The target was a pentapeptide repeat-containing protein from Nostocaceae.

Target sequence: MEAANLDNTNLSGANLRGAYMEGTELNDAILNGANLSGARGGQANFINASFVNTNLSGAEMYQCGFNGANFSHAILRDAFVNHSSFDGANFTNADLRSVEGFYNIRKAIFCNTIMPDGSIWYDSIGY

Starting nanobody binder, numbered sequentially along the chain: QVQLQESGGGLVQPGGSLRLSCSASGSVSTFFAIGWYRQALGKQRELVANIFGSGSTDYIDSVKGRFTISRDNAKNMVYLQMNSLKPEDTAVYFCNARQPDPYRGWGLLDYWGQGTQVTVSS

Structure prediction before any mutation:
């Protein structure tokens, strides 16, 4: 039942594959190069977190806060992100193929981004 | 309410093969993910393999090249073909399904089978 507070934590390169991390607070955390594939992180918060080169394939990240997060070069293929917010997030060079529930993207940055339907957005801002 | 039933476990010599089956009472094509977890004695349950609605598959590194997950949508079956089995593969194997919650659009429902024992003699 305990939601951990890991705000401002450096988890670069961490192996979090399939981790149970529901409700975890990770605002301003650095997860660069980490492996969160298949992680179960619903209702977690990642405001302004860094996911540069992070593997989030098949991650379950529903009802999460990702506002201002940096997903540069991240892989989110097949992730479940229903009701999560990505306001102002950076998806430069990210792979979003088959992401489910990718809707709350106001002011998000898309540059060379593979979108959920497989199309590539070269220089766009979400609305 | 989805029900999952595993079969195909057993005792096998190192290097042998087993095929696990999981029958689902609902359509497997509607799940976000369906796959296999395993739990060895005294260890935490770990993800082994998933197949996603897209048809993409994912495996933990220790089983890549030896295990293959597949599905048969017409039969509502998911299979785990396990080749080149090693003693460290000994565990109870659980079928698991993750389904978008039809009443709350933000969550996933979690269904588990009862498990099937796989034992690879040492």
């Amino acid at each position: 039942m305990e939601a951990a507070n890991l705000d401002n934590t450096n988890l670069s390169g961490a192996n979090l594959r399939g981790a149970y991390m529901e409700g975890t607070e990770l605002n301003d955390a650095i997860l660069n190069g980490a492996n969160l594939s298949g992680a179960r992180g619903g209702q977690a918060n990642f405001i302004n977190a860094s996911f540069v080169n992070t593997n989030l394939s098949g991650a379950e990240m529903y009802q999460c806060g990702f506002n201002g997060a940096n997903f540069s070069h991240a892989i989110l293929r097949d992730a479940f992100v229903n009701h999560s917010s990505f306001d102002g997030a950076n998806f430069t060079n990210a792979d979003l193929r088959s992401v489910e529930g990718f809707y709350n993207i106001r002011k998000a940055i898309f540059c060379n981004t593979i979108m959920p339907d497989g199309s590539i957005w070269y220089d766009s801002i979400g609305y | 309410q989805v029900q999952l039933q595993e079969s195909g476990g057993g005792l096998v010599q190192p290097g042998g093969s087993l095929r696990l089956s999981c029958s689902a009472s609902g359509s497997v094509s509607t799940f976000f993910a369906i796959g296999w977890y395993r739990q060895a004695l005294g260890k935490q349950r770990e993800l082994v393999a998933n197949i996603f609605g897209s048809g993409s598959t994912d495996y933990i590194d220790s089983v890549k090249g030896r295990f293959t997950i597949s599905r048969d949508n017409a039969k509502n079956m998911v299979y785990l073909q396990m080749n080149s089995l090693k003693p460290e593969d000994t565990a109870v194997y659980f079928c698991n399904a993750r389904q978008p919650d039809p009443y709350r659009g933000w969550g996933l429902l979690d269904y588990w089978g009862q498990g099937t024992q796989v034992t690879v003699s040492s």

All structures and effects on binding described here were predicted by a computer model rather than measured.

## Variant 1: D58->K and G107->R

Binder D58 in CDR2 formed a salt bridge with target R17, while G107 in CDR3 grazed target Y62 and F80. Together, the mutations made the modelled interaction far weaker, and both were dropped. No reliable pose emerged. Lysine may have repelled R17, or arginine may have crowded the interface.

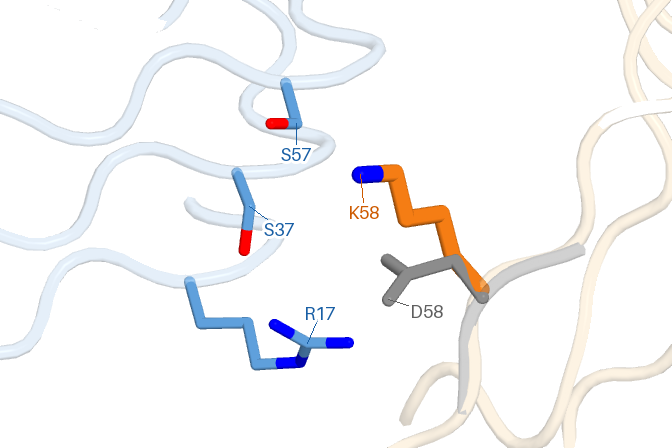
D58->K overlaid on the earlier pose, with the old side chain in gray, the new one in orange and target R17, S37 and S57 in blue. Throughout, dashed lines are the polar contacts of just the one model drawn; the text goes by what most predictions agree on, which may be fewer bonds.

## Variant 2: F32->R

In CDR1, binder F32 rested against target E60, D78, A79 and F80. Predicted binding hardly changed, so the baseline kept phenylalanine. Arginine still touched F80, formed a salt bridge with E60 and hydrogen-bonded to the target backbone at G58 and D78. These polar gains may have just offset the lost aromatic packing.

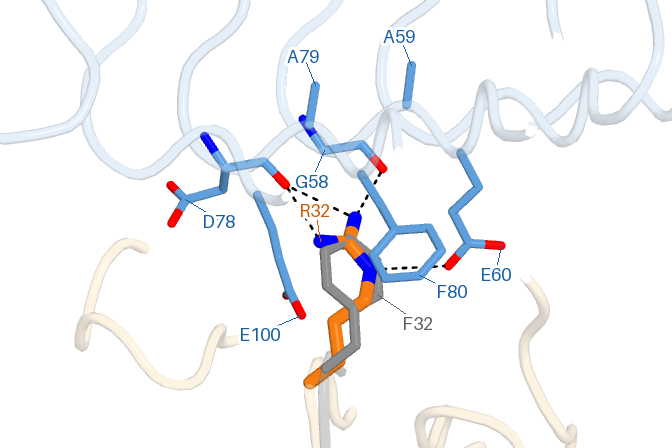
F32->R among target G58, E60, D78, F80 and E100.

## Variant 3: G107->L

Binder G107 made only glancing contact with target Y62 and F80. Leucine was expected to hurt binding and was not kept. The model could not place this variant with confidence. Perhaps the loop needed glycine's small size or backbone freedom.

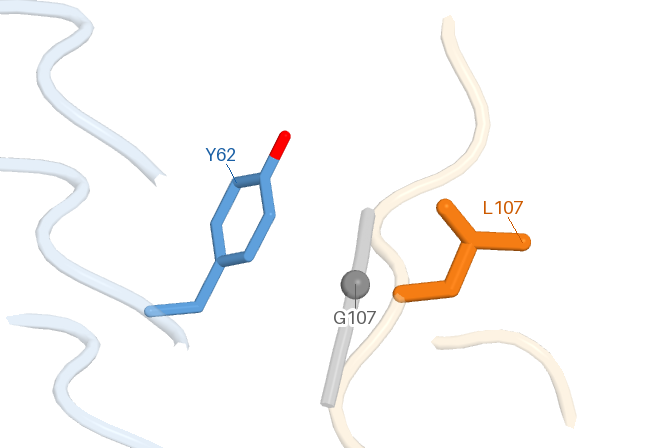
G107->L beside target Y62.

## Variant 4: G53->K

Binder G53 in CDR2 had no consistent contact with the target. With lysine, the modelled interaction became stronger, and this variant became the baseline. K53 formed a salt bridge with target E100, suggesting that its long, positive side chain reached a charge that glycine had left unused.

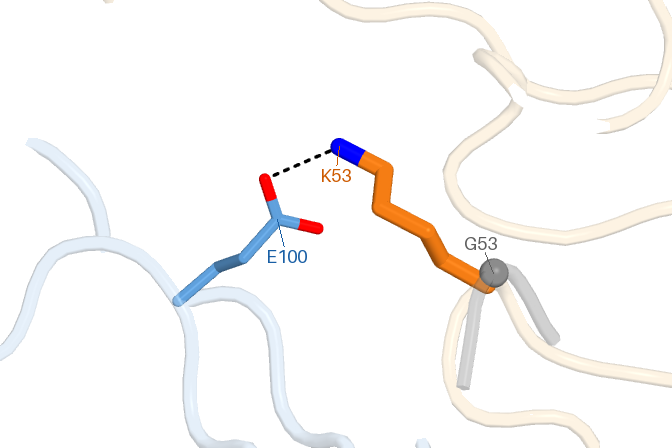
G53->K beside target E100.

## Variant 5: W106->Y

In CDR3, binder W106 lay against target Q43, Y62, Q63 and H83. The variant was about as likely to bind, by the model, and tryptophan stayed. Tyrosine retained only Q63 and H83, while binder I60 gained contact with target R17. The smaller ring may have preserved the most useful packing.

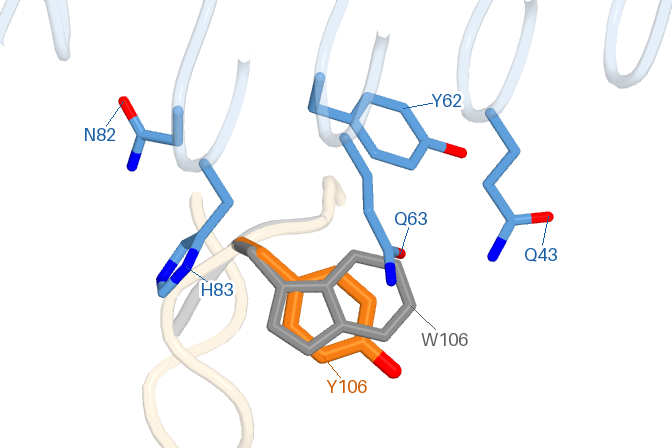
W106->Y with target Q43, Y62, Q63 and H83.

## Variant 6: G107->D and D110->K

Binder G107 skimmed target Y62 and F80, and D110, also in CDR3, formed a salt bridge with target R40. The pair was expected to hurt greatly, leaving the baseline unchanged. There was no dependable pose to inspect. Charge reversal beside R40 and loss of the loop's glycine were both plausible causes.

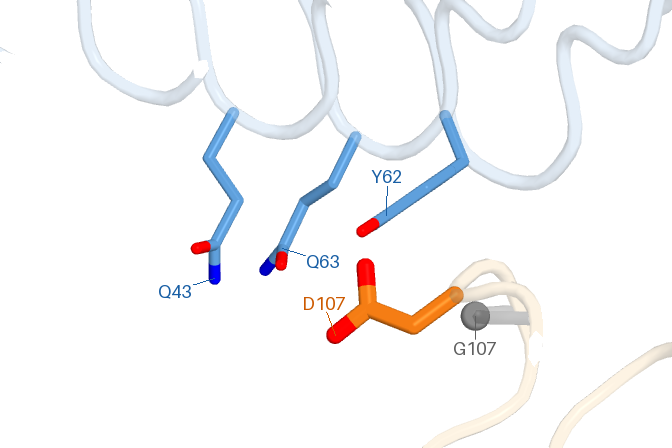
G107->D overlaid on the earlier pose, near target Q43, Y62 and Q63.

## Variant 7: F32->N

In the current baseline, binder F32 contacted target G58, E60, A79 and F80. Asparagine weakened the modelled interaction and was discarded. It touched only F80, although binder D58 gained a hydrogen bond to target S37. The short amide probably gave up packing without reaching the polar partners available to arginine.

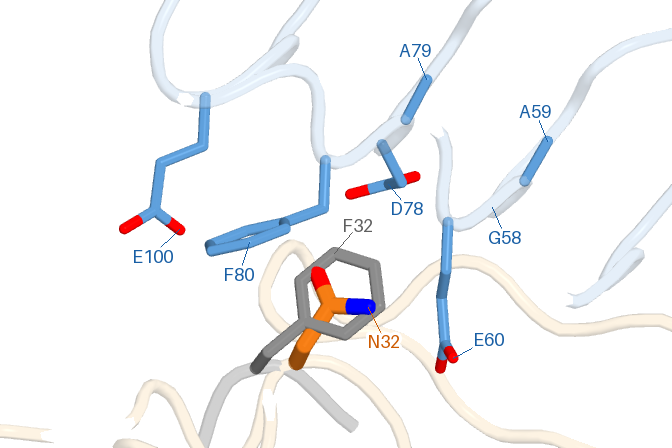
F32->N among target G58, E60, A79 and F80.

## Variant 8: Y59->V and R98->Y

Binder Y59 in CDR2 made a backbone hydrogen bond with target R17. Binder R98 in CDR3 formed a salt bridge with target E60 while lying against the similarly charged target R40. By the model, this variant was far less likely to bind, and it was set aside. Its pose was uncertain. Losing the charge that paired with E60 was a likely cause, though valine may have contributed.

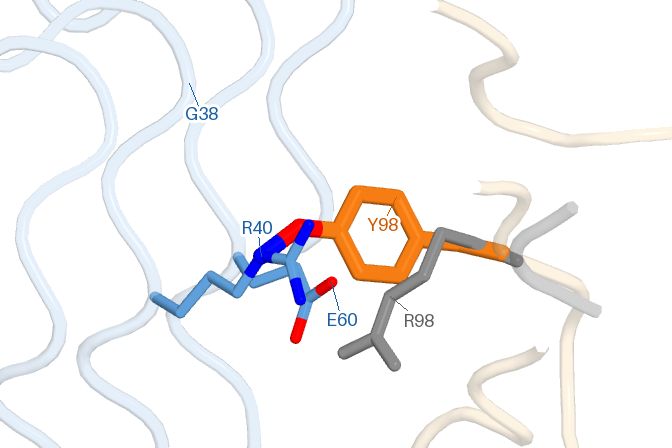
R98->Y near target G38, R40 and E60.

## Variant 9: F32->R

This mutation recurred on a baseline carrying K53, where binder F32 touched target G58, E60, A79 and F80. It was expected to help and was carried forward.

R32 again met F80, paired with E60 and hydrogen-bonded to the target backbone at G58 and D78, but now it also formed a salt bridge with target E100. At target R17, a backbone hydrogen bond shifted from binder Y59 to L47, and binder I60 made contact. Only K53 distinguished this design from variant 2, so the lysine may have favored an arrangement that brought R32 within reach of E100.

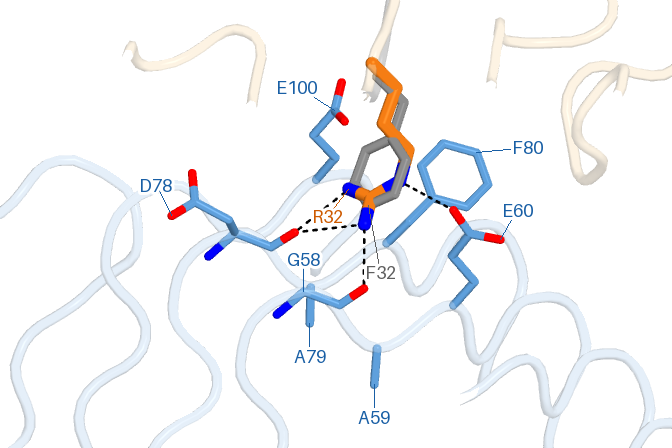
F32->R with target G58, E60, D78, F80 and E100.

## Variant 10: F52->Y and Y59->I

Binder F52 in CDR2 sat against target G58 and D78, while Y59 now only brushed target R17. The modelled interaction grew stronger, and both mutations entered the baseline. Y52 and I59 made the same contacts as their predecessors, so the contacts did not explain the gain, and neither mutation could be credited alone.

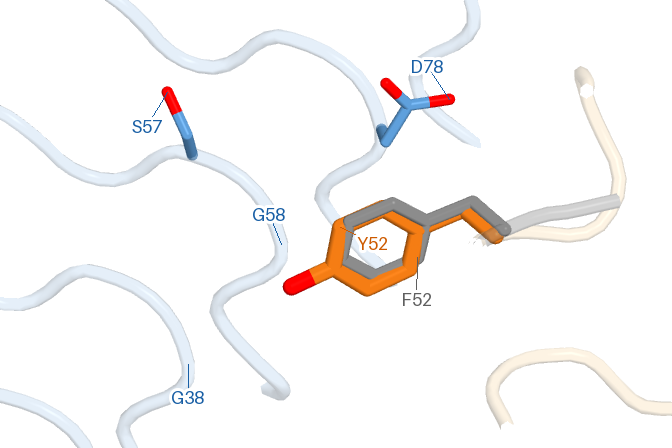
F52->Y beside target G58 and D78.

## Variant 11: Y52->L and D110->N

Binder Y52 leaned on target G58 and D78, and binder D110 paired with target R40. Binding became much less likely, by the model, so neither mutation was retained. No trustworthy pose was found. Removing the charge opposite R40 could have been responsible, as could exchanging a flat ring for a branched side chain.

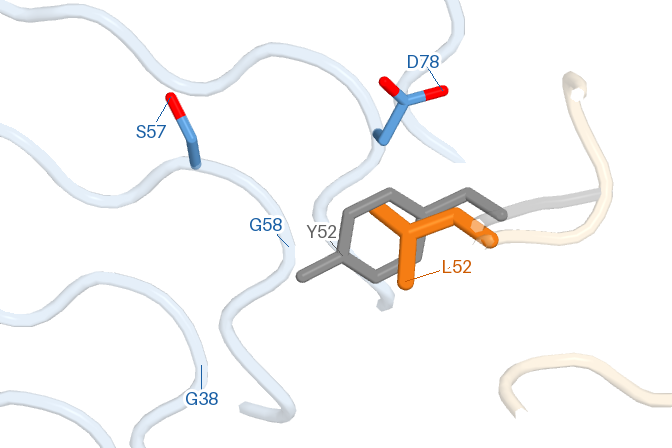
Y52->L beside target G58 and D78.

## Variant 12: R32->E and L108->Y

Binder R32 engaged target E60, E100, F80 and the backbone of G58 and D78. In CDR3, binder L108 nestled against target E60, Y62 and F80. The modelled interaction weakened sharply, and the baseline stood. The pose was unresolved, but glutamate would probably have been repelled by E60 and E100, and tyrosine may have fitted poorly at 108.

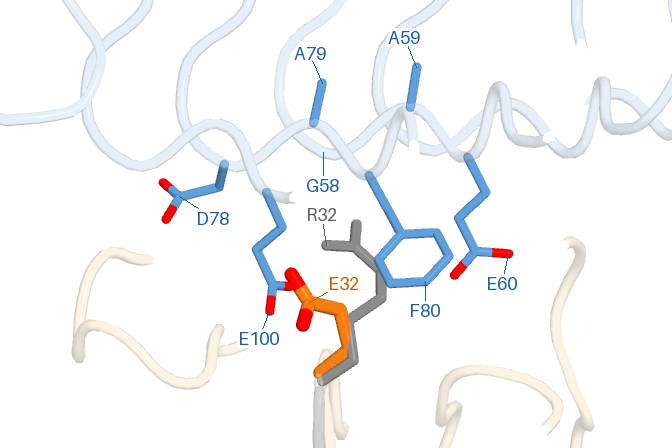
R32->E overlaid on the earlier pose, among target E60, D78, F80 and E100.

## Variant 13: R98->K

Binder R98 lay against target R40 and E60, forming a salt bridge with the latter. Lysine was expected to hurt severely and was rejected.

K98 kept the salt bridge and stayed near R40's positive charge, but no longer packed against that residue. Binder R32 lost its salt bridge to E60 and its hydrogen bond to target G58, while hydrogen bonds shifted around target R17 and S37. Charge alone seemed insufficient: arginine's broad, flat guanidinium group may have organized the neighboring contacts.

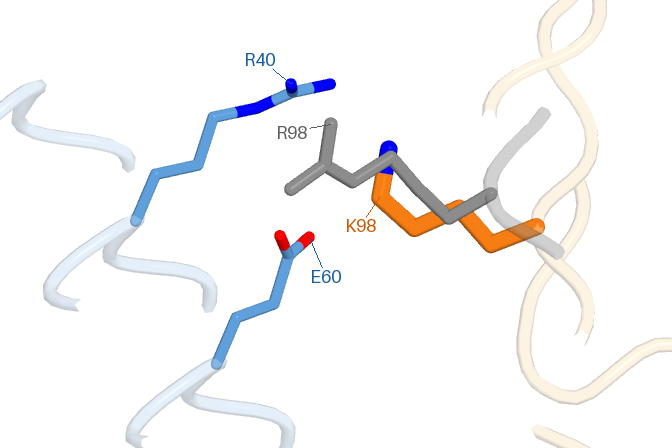
R98->K with target R40 and E60.

## Variant 14: R32->K and R98->Q

Both binder arginines formed salt bridges with target E60. R32 also reached target G58, D78, F80 and E100, and R98 touched target R40. The model made this variant far less likely to bind, so the arginines stayed.

K32 kept only the F80 contact, and Q98 hydrogen-bonded to E60. Binder L47 and V48 let go of target R17, although binder D58 and I59 gained hydrogen bonds. Loss of the salt bridges probably mattered, but the cost could not be divided between the mutations.

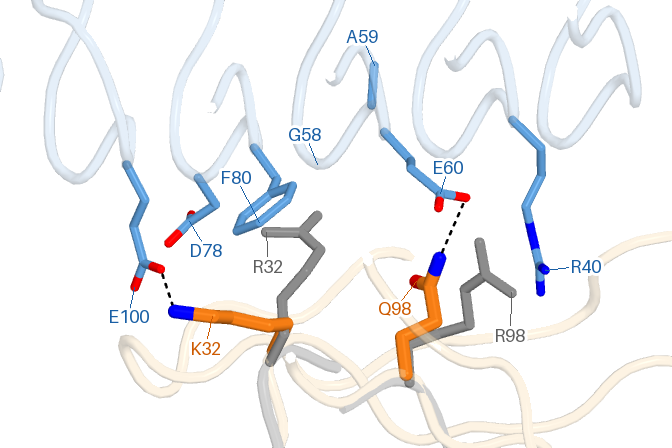
R32->K and R98->Q among target R40, E60, D78, F80 and E100.

## Variant 15: L108->F

Binder L108 was seated against target E60, Y62 and F80. A far weaker modelled interaction resulted, and leucine was retained. Phenylalanine touched the same residues, but binder R32 lost its salt bridge to target E100. New contacts from binder Y37 to target G18 and R40, and from binder D110 to target Y20, did not compensate. The larger ring may have nudged the binder out of position.

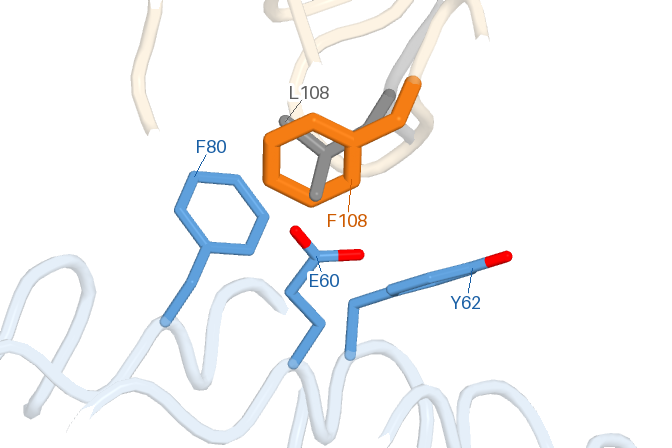
L108->F against target E60, Y62 and F80.

## Variant 16: G105->N

Binder G105 in CDR3 made a backbone hydrogen bond with target N82. Asparagine was expected neither to help nor to hurt appreciably, so glycine remained. N105 preserved that bond and added packing and a hydrogen bond with target H83. The cost of stripping water from the amide may have cancelled the benefit.

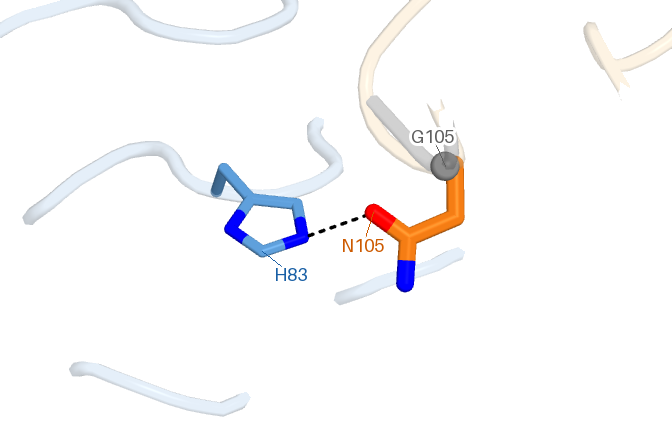
G105->N beside target H83.

## The resulting design

The best design was variant 10, carrying F32->R, F52->Y, G53->K and Y59->I. By the model, it was far more likely to bind than the starting nanobody, and its interface was confidently predicted.

Final sequence: QVQLQESGGGLVQPGGSLRLSCSASGSVSTFRAIGWYRQALGKQRELVANIYKSGSTDIIDSVKGRFTISRDNAKNMVYLQMNSLKPEDTAVYFCNARQPDPYRGWGLLDYWGQGTQVTVSS

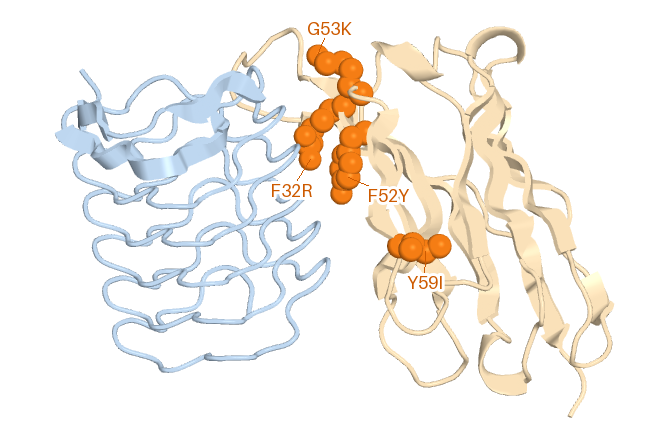
The final complex, with the target in pale blue, the binder in pale orange and side chains that differ from the start as orange spheres.

The predictions favored positive binder side chains facing target E60 and E100: lysine at 53, arginine at 98, and arginine at 32 once K53 was present. Opposite target R17 and R40, they favored keeping binder D58 and D110, although these were changed only in double mutants. Binder Y37 and N96 hydrogen-bonded to target R40, and binder S54 and S56 to target D78, but none was varied.

For packing, the model favored a binder with an aromatic ring at 52 (best as Y52 together with I59), leucine at 108 and glycine at 107. It tolerated tyrosine at 106 and asparagine at 105. It argued against asparagine at 32, lysine at 98, leucine at 107 and phenylalanine at 108. Every variant that reversed a salt-bridging charge also fared far worse in the model, though each carried a second mutation.